User: What is the target, and where is its site?

Model: It is a GntR family transcriptional regulator from Alphaproteobacteria, possibly just one domain. The site is mostly helical, with some strand and loop residues, and mixes hydrophobic and charged side chains. All structures and binding outcomes here come from computation rather than experiment.

User: The target sequence is MPSPTLSLHDIADFPVVRFRSVAADSGYGPAWCAEMDALIEGGARFVLIYPKAERDETHEDRKVRGAWLKQNKDRLAKVCLGLIVVESDAARRAELEAMLPNLVRAFGTPQVATGSMDEAQVLARRLLAGEALDVV

The starting design, an 86-residue minibinder, is MDFEEFERLLEELKDARDRGDRRAAERALRRLLRMARGYPELEEPLRIIRRMIRRGFFFSNPNFPILDWALIHLEEAYEEVARRRG

The predicted pose of the binder on its target:
Amino acid sequence: MPSPTLSLHDIADFPVVRFRSVAADSGYGPAWCAEMDALIEGGARFVLIYPKAERDETHEDRKVRGAWLKQNKDRLAKVCLGLIVVESDAARRAELEAMLPNLVRAFGTPQVATGSMDEAQVLARRLLAGEALDVV
Amino acid sequence: MDFEEFERLLEELKDARDRGDRRAAERALRRLLRMARGYPELEEPLRIIRRMIRRGFFFSNPNFPILDWALIHLEEAYEEVARRRG
């Protein structure tokens, strides 16, 4: 069972897990990695929703998170039913969606982009109910 | 293919991404694409990264490290090609 409180991830609606971009202060990378490890170690399947970033990430935080992903992509894929990215700009969302199938193929964790947090939450519930991400 | 040079350019691409240097990333990528001609498994992830750079995704961080997925894909493909060494 994951900790009832995480600083970077809102788990109040677990197994729907939402990233709190406003909490991602400079130097947050190690805490992010620890929270991701805790979510995986909890053993329950979940869905991640990542809203649009509020600010740029430091070089060091980016390196730390990228290294974690490289080491742990298979662990993540075993429990994460999907990563839902919120991108409100339709043109940028369409471009992201065009790239996602190739990225998903490499990692095994499904990814999709949505236009709003409301849409993301609906999709997360559908994933938890067993629906596939790739809807034509 | 000159594997030592490819590895050097790959590191240059990763360093440019980390510091947000678009011009350095474009230079490294152009050379990587030329070297990857004839290696479809390298060309595909390189084209995705090129698209990310052109569309402003490579240097932005949209919350989860989605952009690192493309670099990891390229690294794994390269390791496979280098293991086959011809």
């Amino acid at each position: 069972m994951p900790s009832p409180t995480l600083s970077l991830h809102d788990i109040a609606d677990f197994p729907v897990v939402r990233f709190r971009s406003v909490a991602a202060d400079s130097g947050y990378g190690p805490a992010w990695c620890a929270e991701m490890d805790a979510l995986i170690e909890g053993g329950a399947r979940f869905v991640l929703i990542y809203p649009k970033a509020e600010r740029d990430e430091t070089h060091e935080d980016r390196k730390v998170r990228g290294a974690w992903l490289k080491q742990n992509k298979d662990r993540l894929a075993k429990v994460c039913l999907g990563l839902i990215v919120v991108e409100s700009d339709a043109a940028r969302r369409a471009e992201l969606e065009a790239m996602l199938p190739n990225l998903v193929r490499a990692f095994g964790t499904p990814q999709v982009a949505t236009g709003s947090m409301d849409e993301a939450q609906v999709l997360a519930r559908r994933l938890l109910a067993g629906e596939a991400l790739d809807v034509v | 293919m000159d594997f030592e040079e490819f590895e050097r350019l790959l590191e240059e691409l990763k360093d440019a991404r980390d510091r947000g240097d678009r011009r350095a990333a474009e230079r490294a990528l152009r050379r990587l694409l030329r070297m990857a001609r004839g290696y479809p498994e390298l060309e595909e992830p390189l084209r995705i990264i090129r698209r990310m750079i052109r569309r402003g995704f490579f240097f932005s961080n949209p919350n989860f490290p989605i952009l690192d997925w493309a670099l990891i894909h390229l690294e794994e493909a390269y390791e496979e090609v280098a293991r086959r060494r011809g």

What does the edit D68->E in the binder's helix 4 do?

Model: The candidate ranks about level with the start. D68 only grazes target R62 and L69, while the longer glutamate rests against R62, and binder I66 loses target V85. The start remains the current lead.

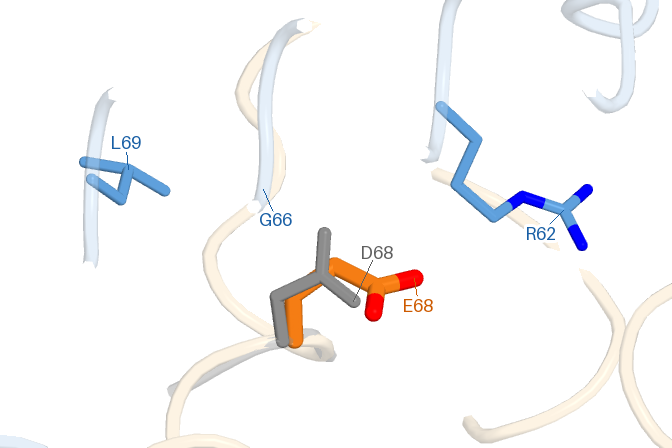
D68->E near target R62, G66 and L69, with the old side chain gray, the new one orange and target residues blue. The close-ups each come from a single predicted structure, whose polar contacts are dashed; the text follows the consensus of the predictions, so the two can differ.

User: And I48->Q in helix 3?

Model: The predicted effect is neutral. Isoleucine lies against target N102, whereas glutamine hydrogen-bonds to the backbone of target M99 and touches L103. It looks like an even exchange, and it is not kept.

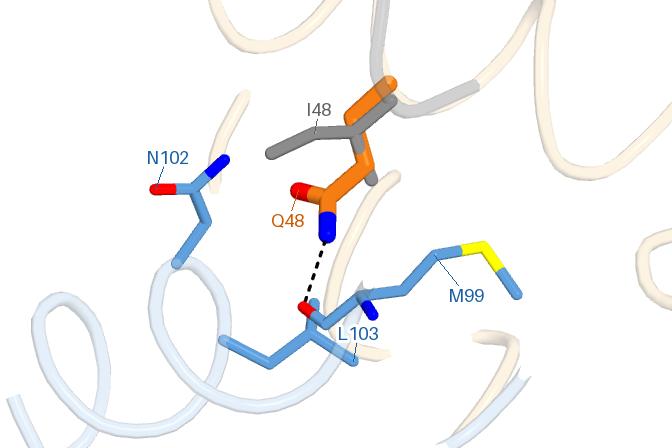
I48->Q beside target M99, N102 and L103.

User: What if I48->Q comes with D18->E in helix 1 and R55->Q in helix 3?

Model: The ranking hardly moves, so the current lead stays. Binder E18 adds a backbone hydrogen bond to target R62, and Q48 again reaches target M99 and L103. Binder Q55 gives up arginine's salt bridge to target E95 and its backbone bond to R92. Gains and losses may cancel.

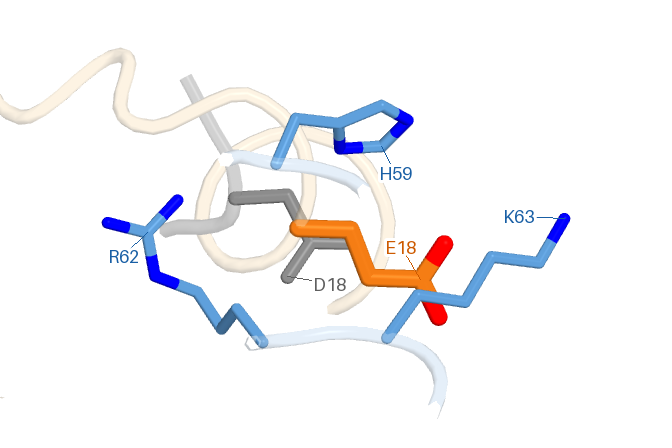
D18->E with target H59, R62 and K63.

User: How does W69->Y in helix 4 fare?

Model: Predicted stability is essentially unchanged. Both rings contact target L69, L103, F107 and Q111, suggesting that tryptophan offers nothing special here. The edit is set aside.

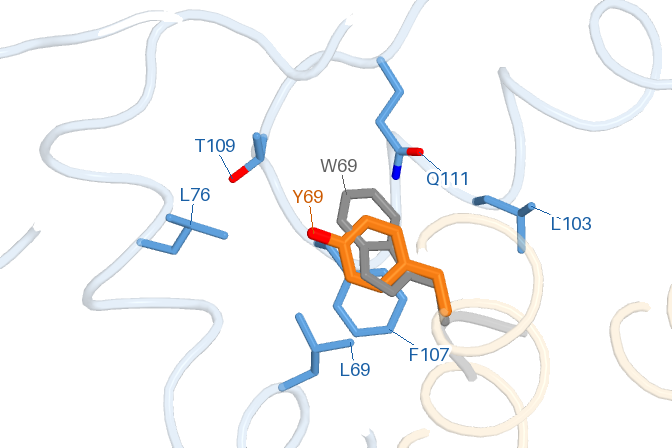
W69->Y among target L69, L103, F107 and Q111.

User: What about I72->E, one turn further along?

Model: It is predicted to destabilize the complex and is dropped. Isoleucine sits against target L69, K70 and F107. With glutamate there is no reliable modelled pose, though burying a charge beside hydrophobic residues is a plausible cost.

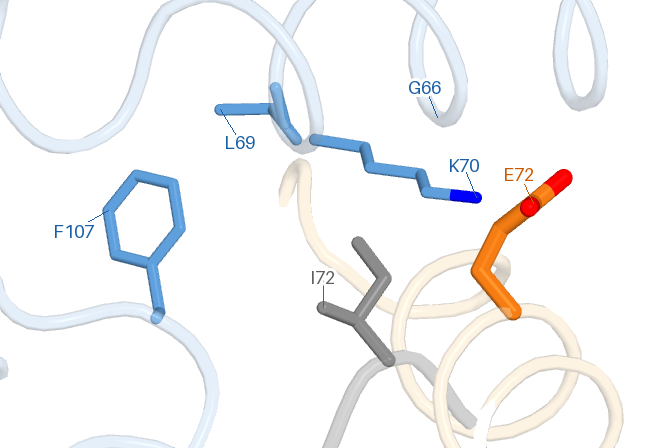
I72->E near target L69, K70 and F107.

User: And F57->R with N63->Q, in the loop before helix 4?

Model: This candidate ranks lower and is discarded. In the current lead, F57 lies across target R92, E95, L96 and M99, and N63 hydrogen-bonds to the backbone of target A53. The candidate's placement is too uncertain to read new contacts or blame either edit.

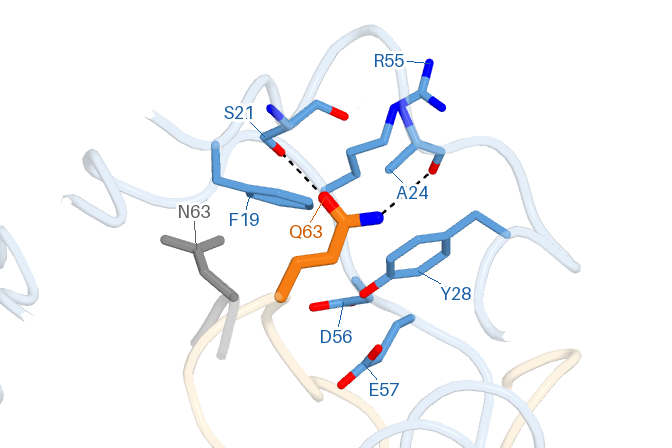
N63->Q near target F19, Y28, R55 and E57.

User: What comes of D18->W, I48->F and the loop edit F59->E?

Model: The predicted effect is positive, making this the current lead. Binder D18 contacts target H59 and K63, while W18 spreads over R62 as well. Binder F48 covers target M99 and L103 in addition to N102. Binder E59 has no lasting contact, losing a backbone bond to target R62. Broader packing by the two new rings may explain the gain, but no edit is isolated.

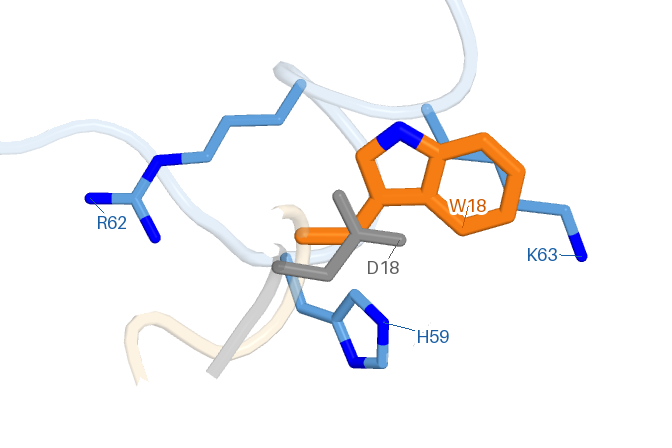
D18->W against target H59, R62 and K63.

User: Next, R19->N in helix 1 with I72->T?

Model: The pair ranks lower than the current lead and is not adopted. Binder R19 rests on target H59, which asparagine merely brushes. Binder T72 keeps target K70 and F107 but loses L69. As with glutamate, a more polar residue at 72 may be the problem, although N19 could contribute.

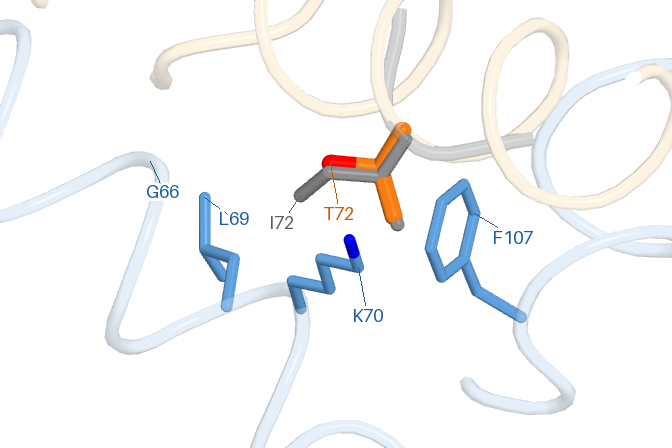
I72->T beside target L69, K70 and F107.

User: How about I66->G and A70->D, both in helix 4?

Model: They are predicted to destabilize the complex severely, so neither stays. Both positions make only glancing contacts before and after, which explains little. Glycine may loosen the helix, and aspartate brings charge near target L103 and F107. Elsewhere, binder F48 loses target L103.

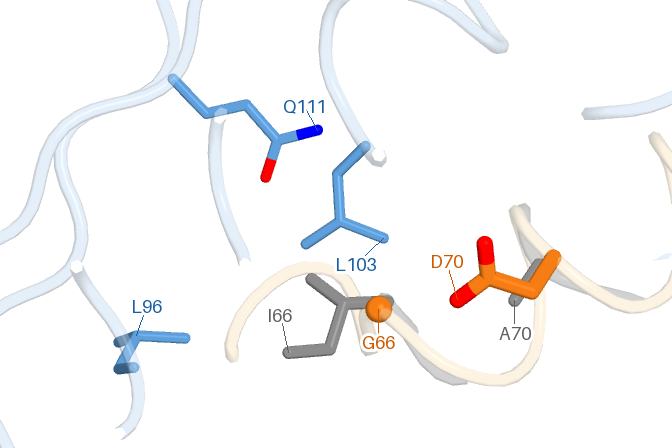
I66->G and A70->D near target L96, L103 and Q111.

User: What do the loop edits P62->E and N63->R do?

Model: The candidate ranks about the same, leaving the current lead in place. Binder E62 trades packing on target A53 for a salt bridge to R92, but approaches the like-charged E87. Binder R63 leaves target K52, reaches F19, A53 and R55, and hydrogen-bonds to Y28. More contacts need not mean better predicted binding.

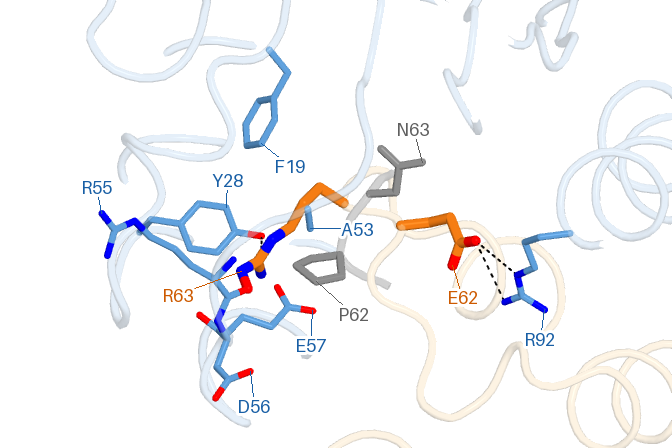
N63->R and P62->E with target F19, Y28, R55 and R92.

User: And W69->I?

Model: It is predicted to stabilize the complex greatly and becomes the current lead. Here tryptophan touches target L69, F107, T109 and Q111, while isoleucine settles on L103 and F107. Binder M52 and I66 gain target L103, and binder F64 gains target F107, though I72 loses it. Since tyrosine makes no difference on the starting design, a compact nonaromatic side chain may be what lets the neighbors close in.

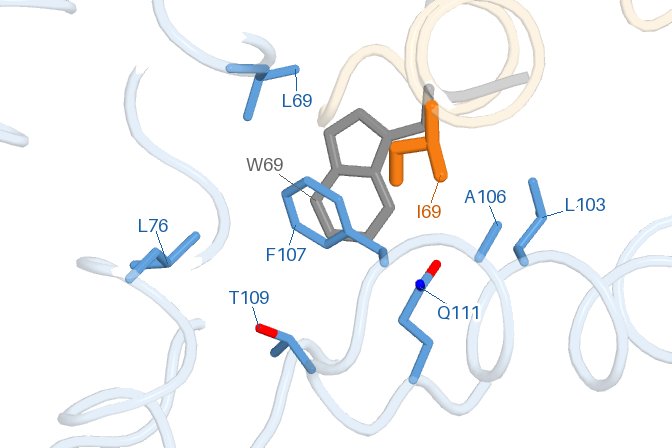
W69->I among target L69, L103, F107 and Q111.

User: What does F64->I do in the loop?

Model: The predicted effect is strongly negative, so F64 stays. Its ring fills a pocket formed by target W32, Y50, L69, L83 and F107. Isoleucine keeps Y50 and L83 and adds V85, but misses the rest. It is hydrophobic too, yet apparently too small to span the pocket.

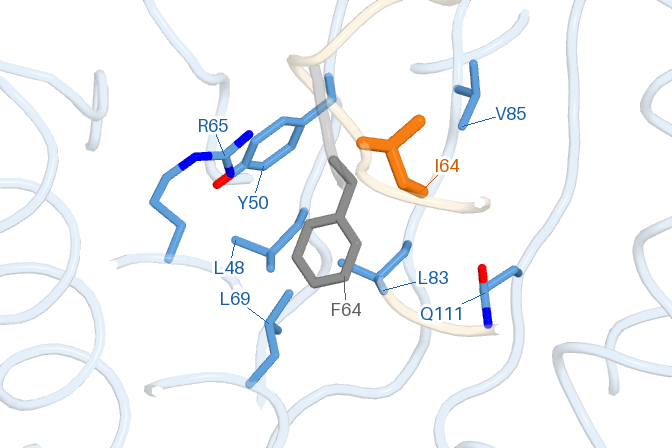
F64->I with target Y50, L69, L83 and V85.

User: What about R19->D with the loop edit N61->K?

Model: This candidate ranks higher and takes over as the current lead. Binder D19 hydrogen-bonds to target H59, where arginine simply packs. Binder N61 hardly reaches target A53, whereas lysine lies along A53 and R55, and neighboring P62 gains target F19 and A24. Either edit, or both, could be responsible.

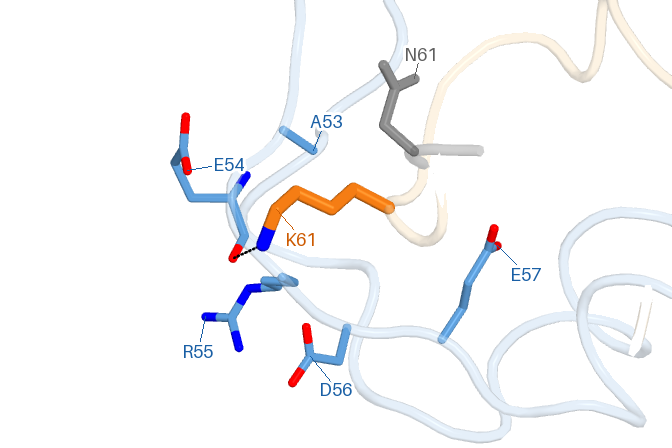
N61->K along target A53, R55 and E57.

User: And R55->L with the loop edit P65->I?

Model: The predicted effect is negative, and both are dropped. Binder L55 keeps the backbone bond to target R92 but shifts from M99 to E95. Binder I65 leaves target R65, keeps L69 and adds W32 and L83. Binder M52 and G56 lose their contacts with target L103 and R92, respectively. Losing proline's rigidity may unsettle the loop, but the edits cannot be separated.

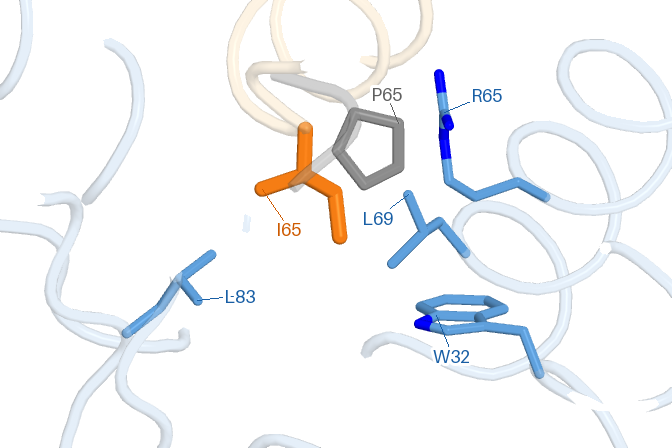
P65->I near target W32, R65, L69 and L83.

User: How does F57->L fare?

Model: It ranks lower, so F57 is retained. Phenylalanine covers target R92, E95, L96 and M99, while leucine only skims R92 and M99. A broad ring seems to suit this surface, which also fits the earlier candidate containing F57->R.

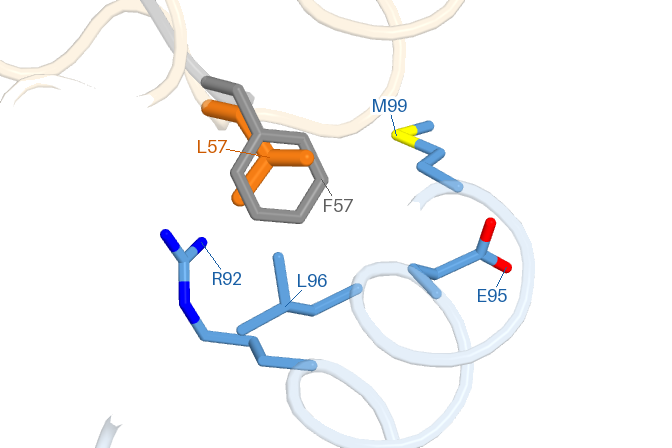
F57->L beside target R92, E95, L96 and M99.

User: What of R55->L, N63->P and F64->Q together?

Model: They are predicted to destabilize the complex and are not carried forward. Binder L55 adds packing on target E95, and P63 swaps a backbone bond to target R65 for packing on F19 and Y50. Binder Q64 hydrogen-bonds to the backbone of target Y50 and V86 but loses the ring's pocket contacts. That is a likely cost given F64->I, though the other edits may matter.

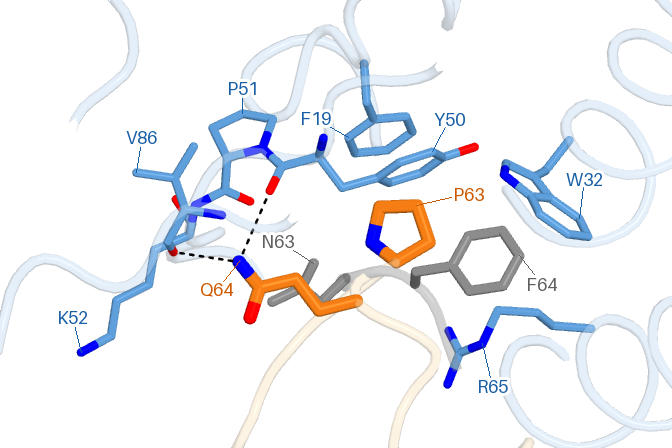
F64->Q and N63->P near target F19, W32, Y50 and V86.

User: Which design is best overall?

Model: The current lead, carrying D18->W, R19->D, I48->F, F59->E, N61->K and W69->I. It ranks far higher than the start, with a confidently predicted interface.

Its sequence is MDFEEFERLLEELKDARWDGDRRAAERALRRLLRMARGYPELEEPLRFIRRMIRRGFFESKPNFPILDIALIHLEEAYEEVARRRG

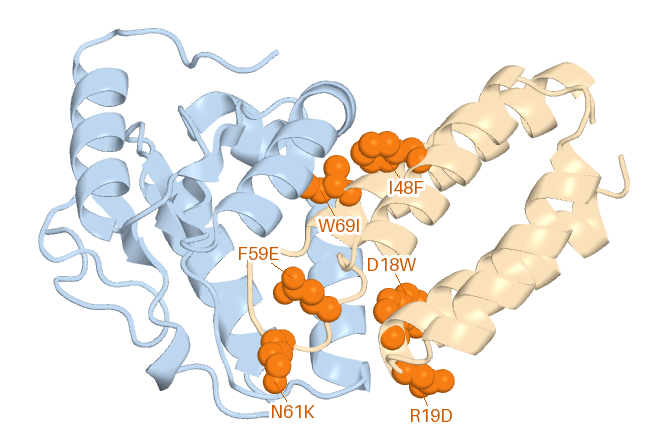
The whole final complex, with the target pale blue, the binder pale orange and side chains that differ from the start as orange spheres.

User: So what does this target want from a binder?

Model: The predictions favor a hydrophobic core with well-matched shapes. That means phenylalanine at binder 64 for the pocket around target W32 and Y50, phenylalanine at binder 57 over target L96 and M99, and compact isoleucine at binder 69 against target L103 and F107. Binder 72 appears to suit a nonpolar side chain beside target L69.

Binder W18, F48, D19 and K61 are favored too, though only as parts of combined edits. At the rim, binder E75 and E79 form modelled salt bridges with target K70, and binder E76 with target K73, but no candidate tests them.

The predictions argue against shrinking the rings at binder 57 or 64, returning to tryptophan at 69, making 72 polar, or pairing glycine at 66 with aspartate at 70. Extra polar contacts alone often leave the ranking unchanged.